# A minibinder against cyclopentanol dehydrogenase

The binder covers an exposed strand of cyclopentanol dehydrogenase, the loops at its ends and the helices on either side. All structures and outcomes here are computed predictions, and none comes from an assay.

Target sequence: MRLEGKVALISGGARGMGAAEAKLFSREGAKVVIADVLEAEGRQTEAEINEMGGDAIFVTLDVTKQSDWDAAISKTIEQFGKLDVIVNNAGIASRVSIEETTVEEWDRILDINSKGVFLGTKAAIIQMKSQGAGGSVINISSISGNVGQDTVAAAYNASKGAVRIFSKSAAIQYARGYKGQHDPSWADSDSHDPSRLGRR

Starting binder, 82 residues: SPVDVIVEAAREYYKEHGEGIRGLLLEVPAVPPDGDELPVPYYVVFVHIDDDGEVSVLVIPGASDEEEERRIEEFLEKNKVR

Predicted complex (target, then binder):
């Protein structure tokens, strides 16, 4: 079992791709936290996993709310004792043209698809660093974050592009032993350290 | 690894349900154990499903920006992704 003894939290895990991930993680030996706003579907996926001999719980999670993330991490630790993997899978699609995309729809797309990934990554890194054993952060972007398209809203492309570049920065900051405090040159108004961070 | 399991789940799910989906991209930063450094800082994973339902997967261990972009461009061209 490829994930034997691992504890994984999957956002957007109640249905679709997220539920498929949760079920396969469980079949590979993981303990799974299914995190979603869709309570009925999430409890159904939880039940299906447990009926097949897996180990899963459902937690209500709005990925745009830091307090919901804090509660979901706390429940994960209470139930399973650690966090090894997070999958930032929650997201929404859109097909609205630029001129017809409202500010409210723009904000909603970015809040779920981009801020949600930021908040989930933040919560996971804080917990994983406190554990000291490392971990995996898996951010679900899209090919739409890498190419322009006429089949999705431009706001969707923007949101997935944000996930892509944010994830590369997170990897640089943490995967190479980033110290965070190696040179506070940004506090000096006239200078910065061009050689920055980690390995050269 | 958890990345391999996600890719397998995506492949099976999109083959069954993913009519019209052209690609999935995973960005995979990792947190090393205290005092350690990962030899590969992240993975980029592309999953593309063509009109016939055939799934292609590209996995890129973290590399230079030039090498990463070259491999992504090759994959997009081979699979005619927009």

The binder's first helix sets Pro2, Val5 and Ile6 against a largely nonpolar patch around target Phe25. Its first strand pairs with the target backbone from Gly135 to Ser141, and its second helix presents acidic side chains to target Arg164 and Lys168. A script chooses the changes, applying each set to the current lead, the best design so far.

## The pairing strand and the loop beyond it

Design 1 modifies the binder through Ala10→Glu/Glu37→Asp/Pro41→Ala/Glu69→Trp, and its predicted affinity falls. Binder Glu10 still touches target Met17 but brings a negative charge near target Glu21, a plausible source of repulsion. The shorter Asp37 only grazes target Arg176, while Ala41 settles against target Ala171 and Trp69 makes little contact. The pose shifts, with binder Leu24 replacing Leu25 opposite target Ser141. No single change is isolated, and the starting binder remains the current lead.

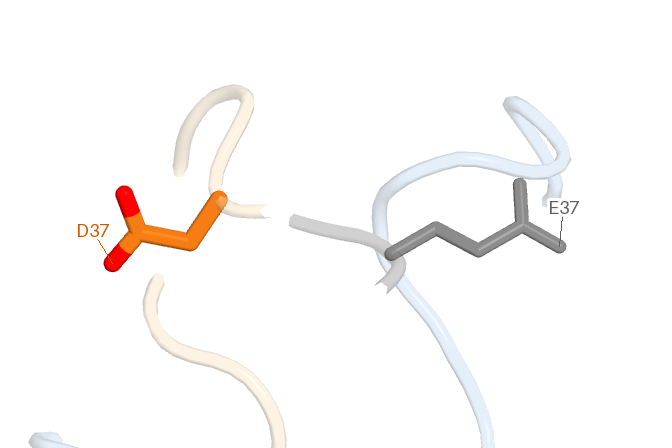
Binder Glu37→Asp, with the old binder laid onto the new pose, the old side chain gray and the new one orange; target residues, blue in close-ups, are too distant to appear. Throughout, dashed lines are the polar contacts of just the one model drawn; a bond that most other predictions lack is treated as absent in the text.

On the prediction for design 2, Pro29→Ile/Glu37→Asp would make binding stronger. Binder Ile29 keeps the backbone hydrogen bond to target Val137 and the contact with Ala171, while trading target Ala170 for Ser167. Binder Val31 and Pro41 gain contacts with target Gly135 and Ala175, respectively, whereas Asp37 lets go of target Arg176. Branched isoleucine generally suits a strand better than proline, making it the likelier contributor. Both changes carry forward.

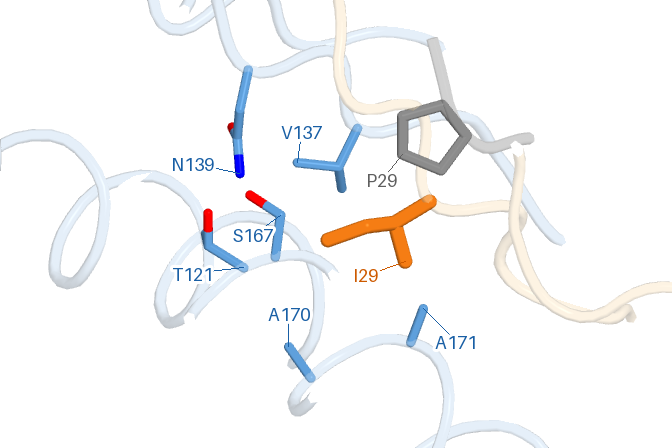
Binder Pro29→Ile beside target Val137, Ser167, Ala170 and Ala171.

Note on design 3, Ile21→Tyr/Glu27→Leu/Ser56→Pro/Arg71→Phe: predicted affinity stays about the same. Binder Leu27 preserves the backbone bond to target Asn139 and the packing against Arg164 and Ser167, but cannot form glutamate's salt bridge to Arg164. In a shifted pose, binder Tyr21 reaches target Met17, perhaps compensating. Positions 56 and 71 stay off the interface, and the current lead stands.

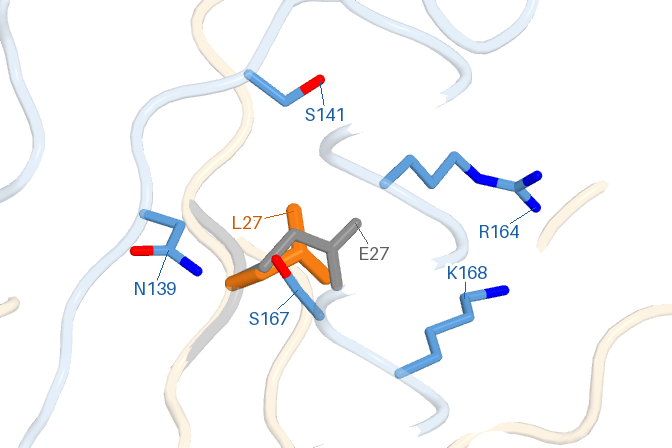
Binder Glu27→Leu with target Asn139, Arg164 and Ser167.

Design 4 evaluates Ile29→Asn/Val31→Phe/Asp34→Asn/Leu76→Trp. This binder is predicted to bind more weakly than the current lead. Its strand slips in register: position 29 pairs with target Asn139 instead of Val137, and position 31 with Val137 instead of Gly135. Phe31 thus occupies the nonpolar site that Ile29 held, possibly because polar asparagine suits it poorly. Binder Asn34 loses the backbone bond to target Gly132, and Trp76 leaves target Ile143. The set is dropped.

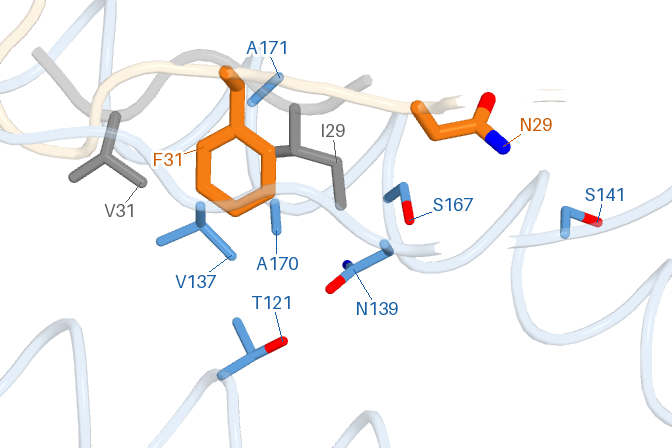
Binder Val31→Phe and Ile29→Asn near target Val137, Asn139 and Ala171, with the old binder laid onto the new pose.

Design 5 alters the binder through Pro39→Ser/Phe46→Gln, and computed affinity falls. Binder Pro39 rests against target Trp186, a contact serine gives up. On the binder's second strand, Phe46 covers target Ile143 and Asn146, whereas glutamine only brushes Ile143. Both changes replace a nonpolar ring with a polar group, and the lost packing appears to outweigh contacts gained elsewhere. Neither is kept.

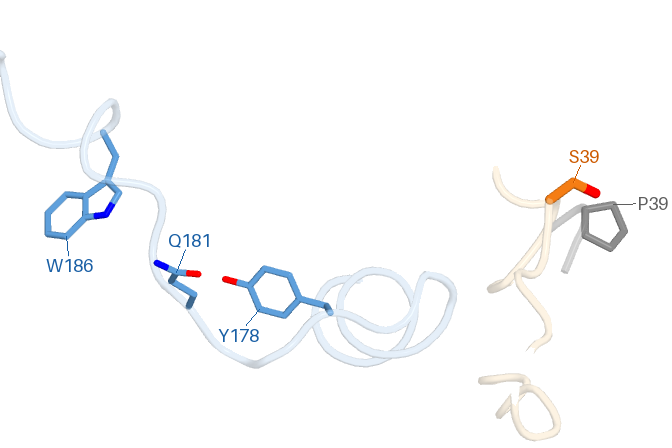
Binder Pro39→Ser with target Tyr178, Gln181 and Trp186.

## The rim and the second strand

For design 6, the prediction is that Gly23→Thr/Ala30→Arg/Asp37→Pro/Gly62→Asn would strengthen binding. Binder Thr23 loses glycine's backbone bond to target Ile143, and Arg30, like alanine before it, only skims target Gly135. Positions 37 and 62 have no lasting partner before or after. The pose shifts, but the contacts do not explain the gain. This design becomes the current lead.

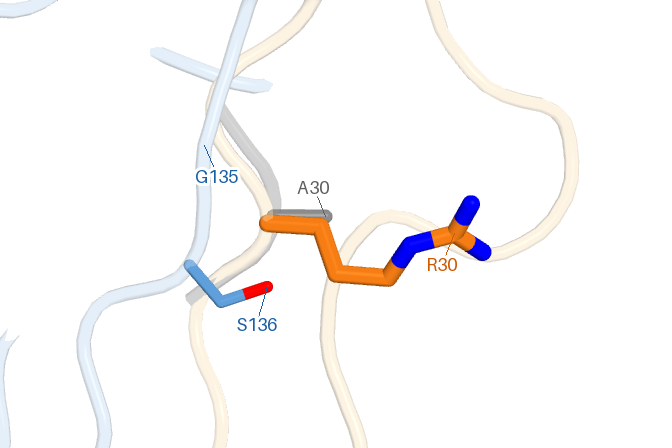
Binder Ala30→Arg beside target Gly135 and Ser136.

Note on design 7, Pro37→Tyr/Arg82→Leu: modelled affinity is essentially unchanged. Binder Tyr37 lies against target Arg176 and hydrogen-bonds to it, where proline makes no lasting contact. At the binder's C terminus, Leu82 exchanges a hydrogen bond with target Gln149 for nonpolar contact with Val147. These peripheral effects may cancel or simply be small. The current lead is retained.

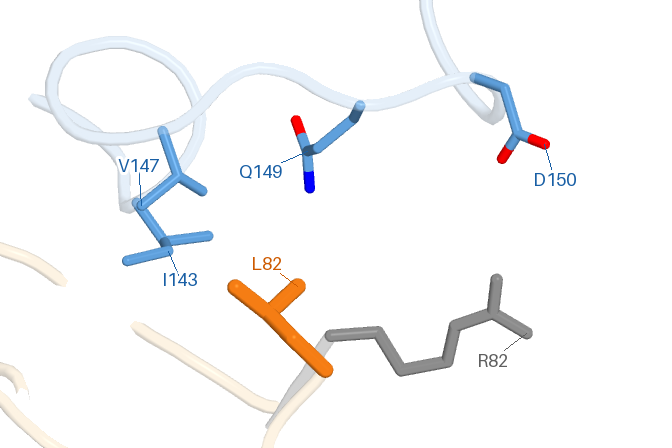
Binder Arg82→Leu with target Ile143, Val147, Gln149 and Asp150.

Design 8 evaluates Thr23→Met/Val44→Gln, and is expected to bind about as strongly as the current lead. The longer binder Met23 makes fuller contact with target Ile143, while Gln44 only grazes target Asn146 and Arg164. That arginine loses its contact with binder Leu25 and its salt bridge with binder Glu27, which may offset the added packing. Neither change carries forward.

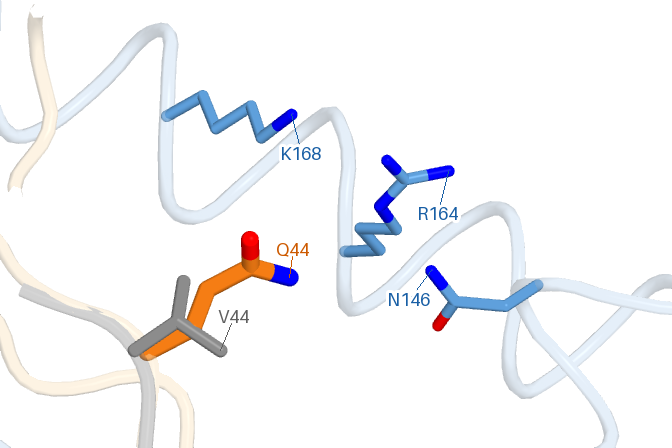
Binder Val44→Gln near target Asn146, Arg164 and Lys168.

Design 9 modifies the binder through Pro41→Asp/Pro61→Ser/Glu74→Asp, and predicted affinity holds roughly steady. Binder Asp41 gives up proline's contact with target Ala175, while Thr23 gains one with target Ile143. Positions 61 and 74 remain out of contact. The proline at 41 seems dispensable in this setting, but the current lead stays.

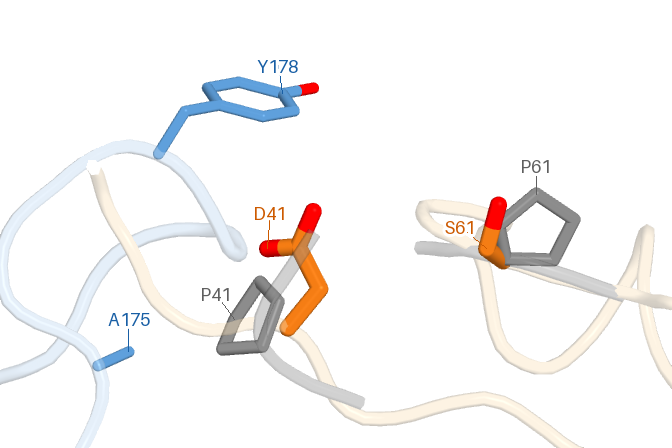
Binder Pro41→Asp and Pro61→Ser, with target Ala175 and Tyr178.

On the prediction for design 10, Ile6→Gly/Pro32→Ile/Tyr42→Thr would make binding far weaker. Binder Ile6 fills the hydrophobic patch of target Phe25, Val87 and Ile138; glycine leaves it largely uncovered and is also a poor helix former. Binder Tyr42 spans target Ser167, Lys168 and Ala171, whereas threonine reaches only Ala171. Ile32 finds target Ala175, but nearby binder Asp34 detaches from target Gly132. Any of these losses could contribute, and the set is discarded.

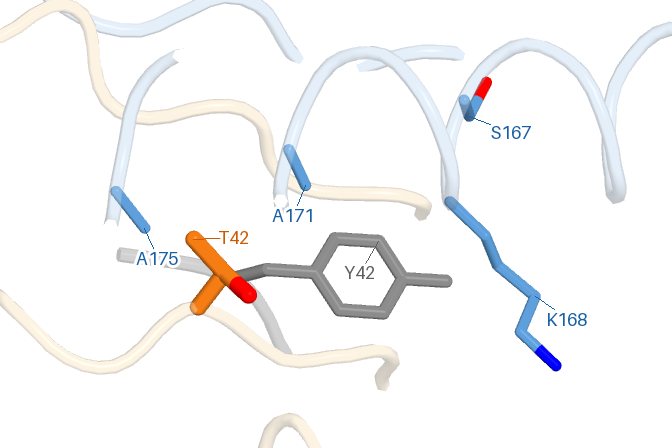
Binder Tyr42→Thr against target Ser167, Lys168, Ala171 and Ala175.

## Around target Ser141 and Met17

Note on design 11, Leu25→His/Asp36→Glu/Tyr43→Met: predicted affinity improves. Binder His25 retains leucine's backbone bond to target Ser141 and its packing against Ser141, Ser142 and Arg164. It adds hydrogen bonds to target Ser141, Asn146 and the Ser142 backbone, and binder Phe46 gains contact with Asn146. Histidine can both donate and accept hydrogen bonds, which plausibly suits this polar site. Glu36 and Met43 have no lasting target partners, so His25 is the likeliest cause, though it is not isolated. All three carry forward.

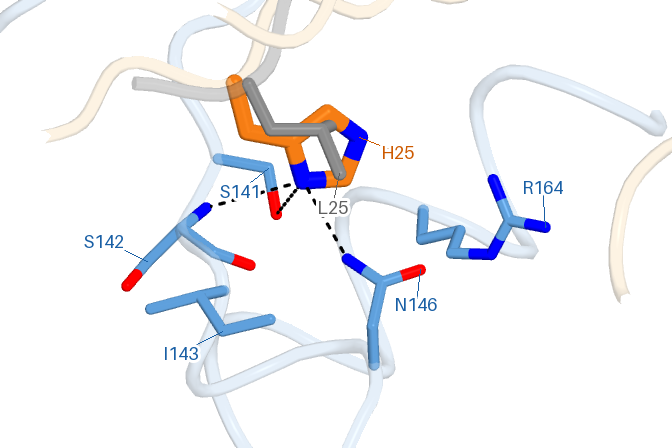
Binder Leu25→His among target Ser141, Ser142, Asn146 and Arg164.

Design 12 evaluates Ala9→Tyr/Arg30→Lys/Leu38→Gln/Glu69→Arg, and is predicted to bind far more weakly than the current lead. Binder Ala9 fits against target Glu21 and Leu24, whereas tyrosine lies across Met17, Ala20 and Glu21. Binder Ile6, Ala10 and Tyr13 lose contact with target Glu21, Met17 and Gly16, respectively, suggesting that the bulky ring disturbs the fit between the helices. The other changed positions make little or no contact either way. Nothing is kept.

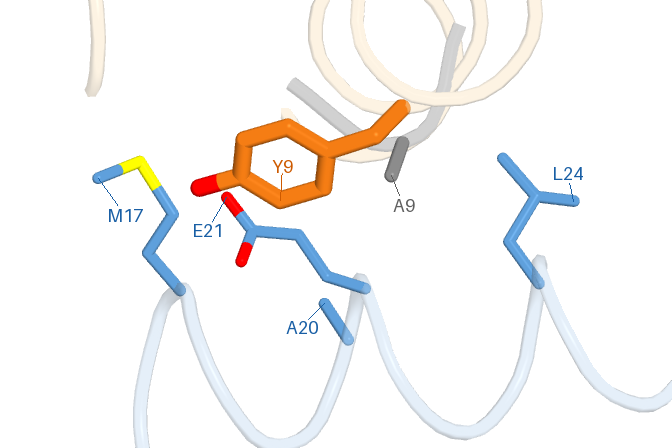
Binder Ala9→Tyr facing target Met17, Ala20, Glu21 and Leu24.

Design 13 alters the binder through His25→Leu/Leu26→Ile/Glu27→Phe/Asn62→Asp, and modelled affinity falls. Backbone pairing survives, but Leu25 lacks histidine's side-chain hydrogen bonds, and Phe27 touches target Arg164 without a salt bridge. Binder position 26 moves from target Ile138 to Ile140, and binder Val28 also leaves Ile138. Nonpolar groups at 25 and 27 probably serve their polar neighbours less well, although design 3 tolerates losing that salt bridge. The current lead stands.

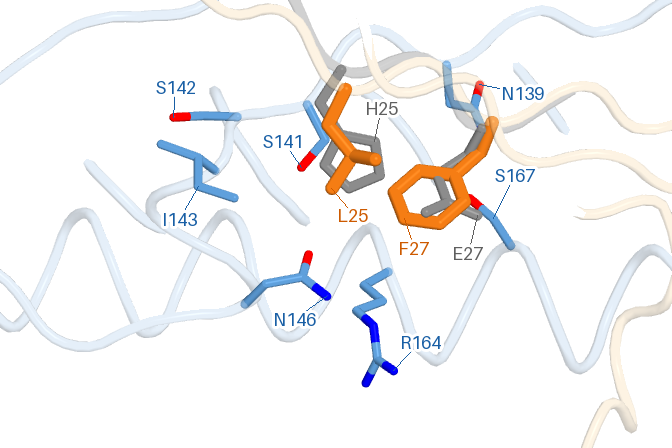
Binder Glu27→Phe and His25→Leu with target Asn139, Ser141, Asn146 and Arg164.

For design 14, the prediction is that Ile21→Val/Asn62→Gly would weaken binding. Binder Val21 gains contact with target Met17, and position 62 has no lasting partner as either residue. Elsewhere, binder His25 loses a hydrogen bond to target Ser141, and Glu27 its salt bridge to target Arg164. A more flexible glycine loop might act indirectly, but the local contacts offer no explanation. Both changes are dropped.

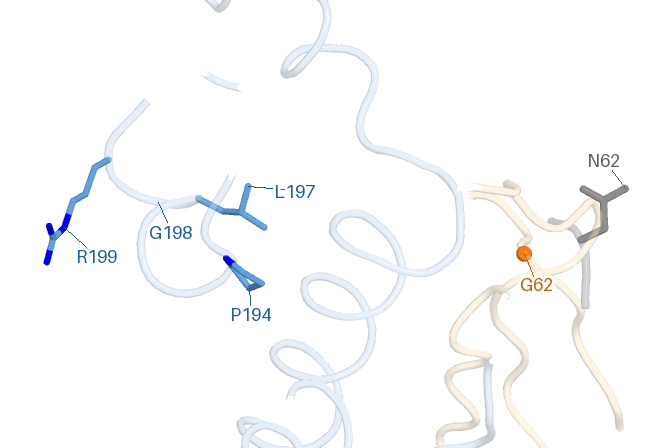
Binder Asn62→Gly with target Pro194, Leu197, Gly198 and Arg199.

Note on design 15, Tyr13→Phe/His25→Leu/Val28→Ile/Glu69→Val: computed affinity weakens. Binder Phe13 and Ile28 keep their predecessors' partners, and position 69 stays off the interface. Leu25 preserves the packing but again forfeits histidine's side-chain hydrogen bonds, while binder Phe46 leaves target Asn146. This supports the inference that polar bonding at position 25 matters. The current lead is unchanged.

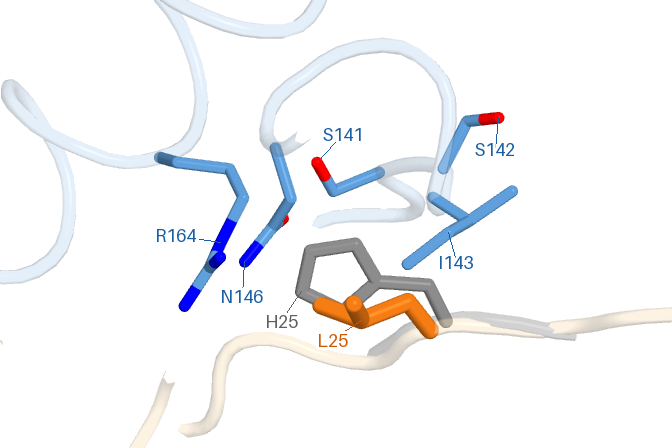
Binder His25→Leu among target Ser141, Ser142, Asn146 and Arg164.

## The whole interface

Design 11 is the best overall, with a confidently modelled interface and predicted binding far better than at the start. It carries Gly23→Thr/Leu25→His/Pro29→Ile/Ala30→Arg/Asp36→Glu/Glu37→Pro/Tyr43→Met/Gly62→Asn.

Final sequence: SPVDVIVEAAREYYKEHGEGIRTLHLEVIRVPPDGEPLPVPYMVVFVHIDDDGEVSVLVIPNASDEEEERRIEEFLEKNKVR

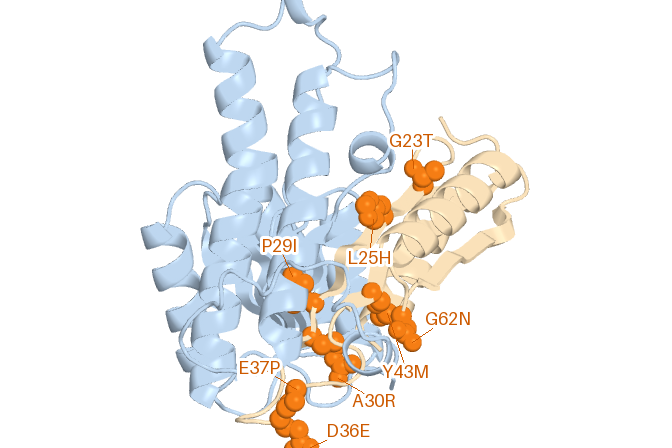
The final complex, with the target pale blue, the binder pale orange and side chains that differ from the start as orange spheres.

Because changes arrive in groups, preferences at single positions are inferences. The predictions favor a binder strand paired in register along target Gly135 to Ser141, with hydrogen-bonding histidine at 25 and branched, nonpolar isoleucine at 29. On the binder's first helix, they favor a substantial hydrophobe at 6 and a small residue at 9. On its second strand, they favor aromatic rings at 42 and 46.

Binder Glu27, Asp65 and Glu68 complement target Arg164 and Lys168, although the charge at 27 appears negotiable and the other two are never varied. Added contacts from binder positions 23 and 37 bring no evident benefit. The predictions disfavor designs with glycine at 6, bulk at 9, an acid at 10 near target Glu21, or polar replacements at 29, 42 and 46.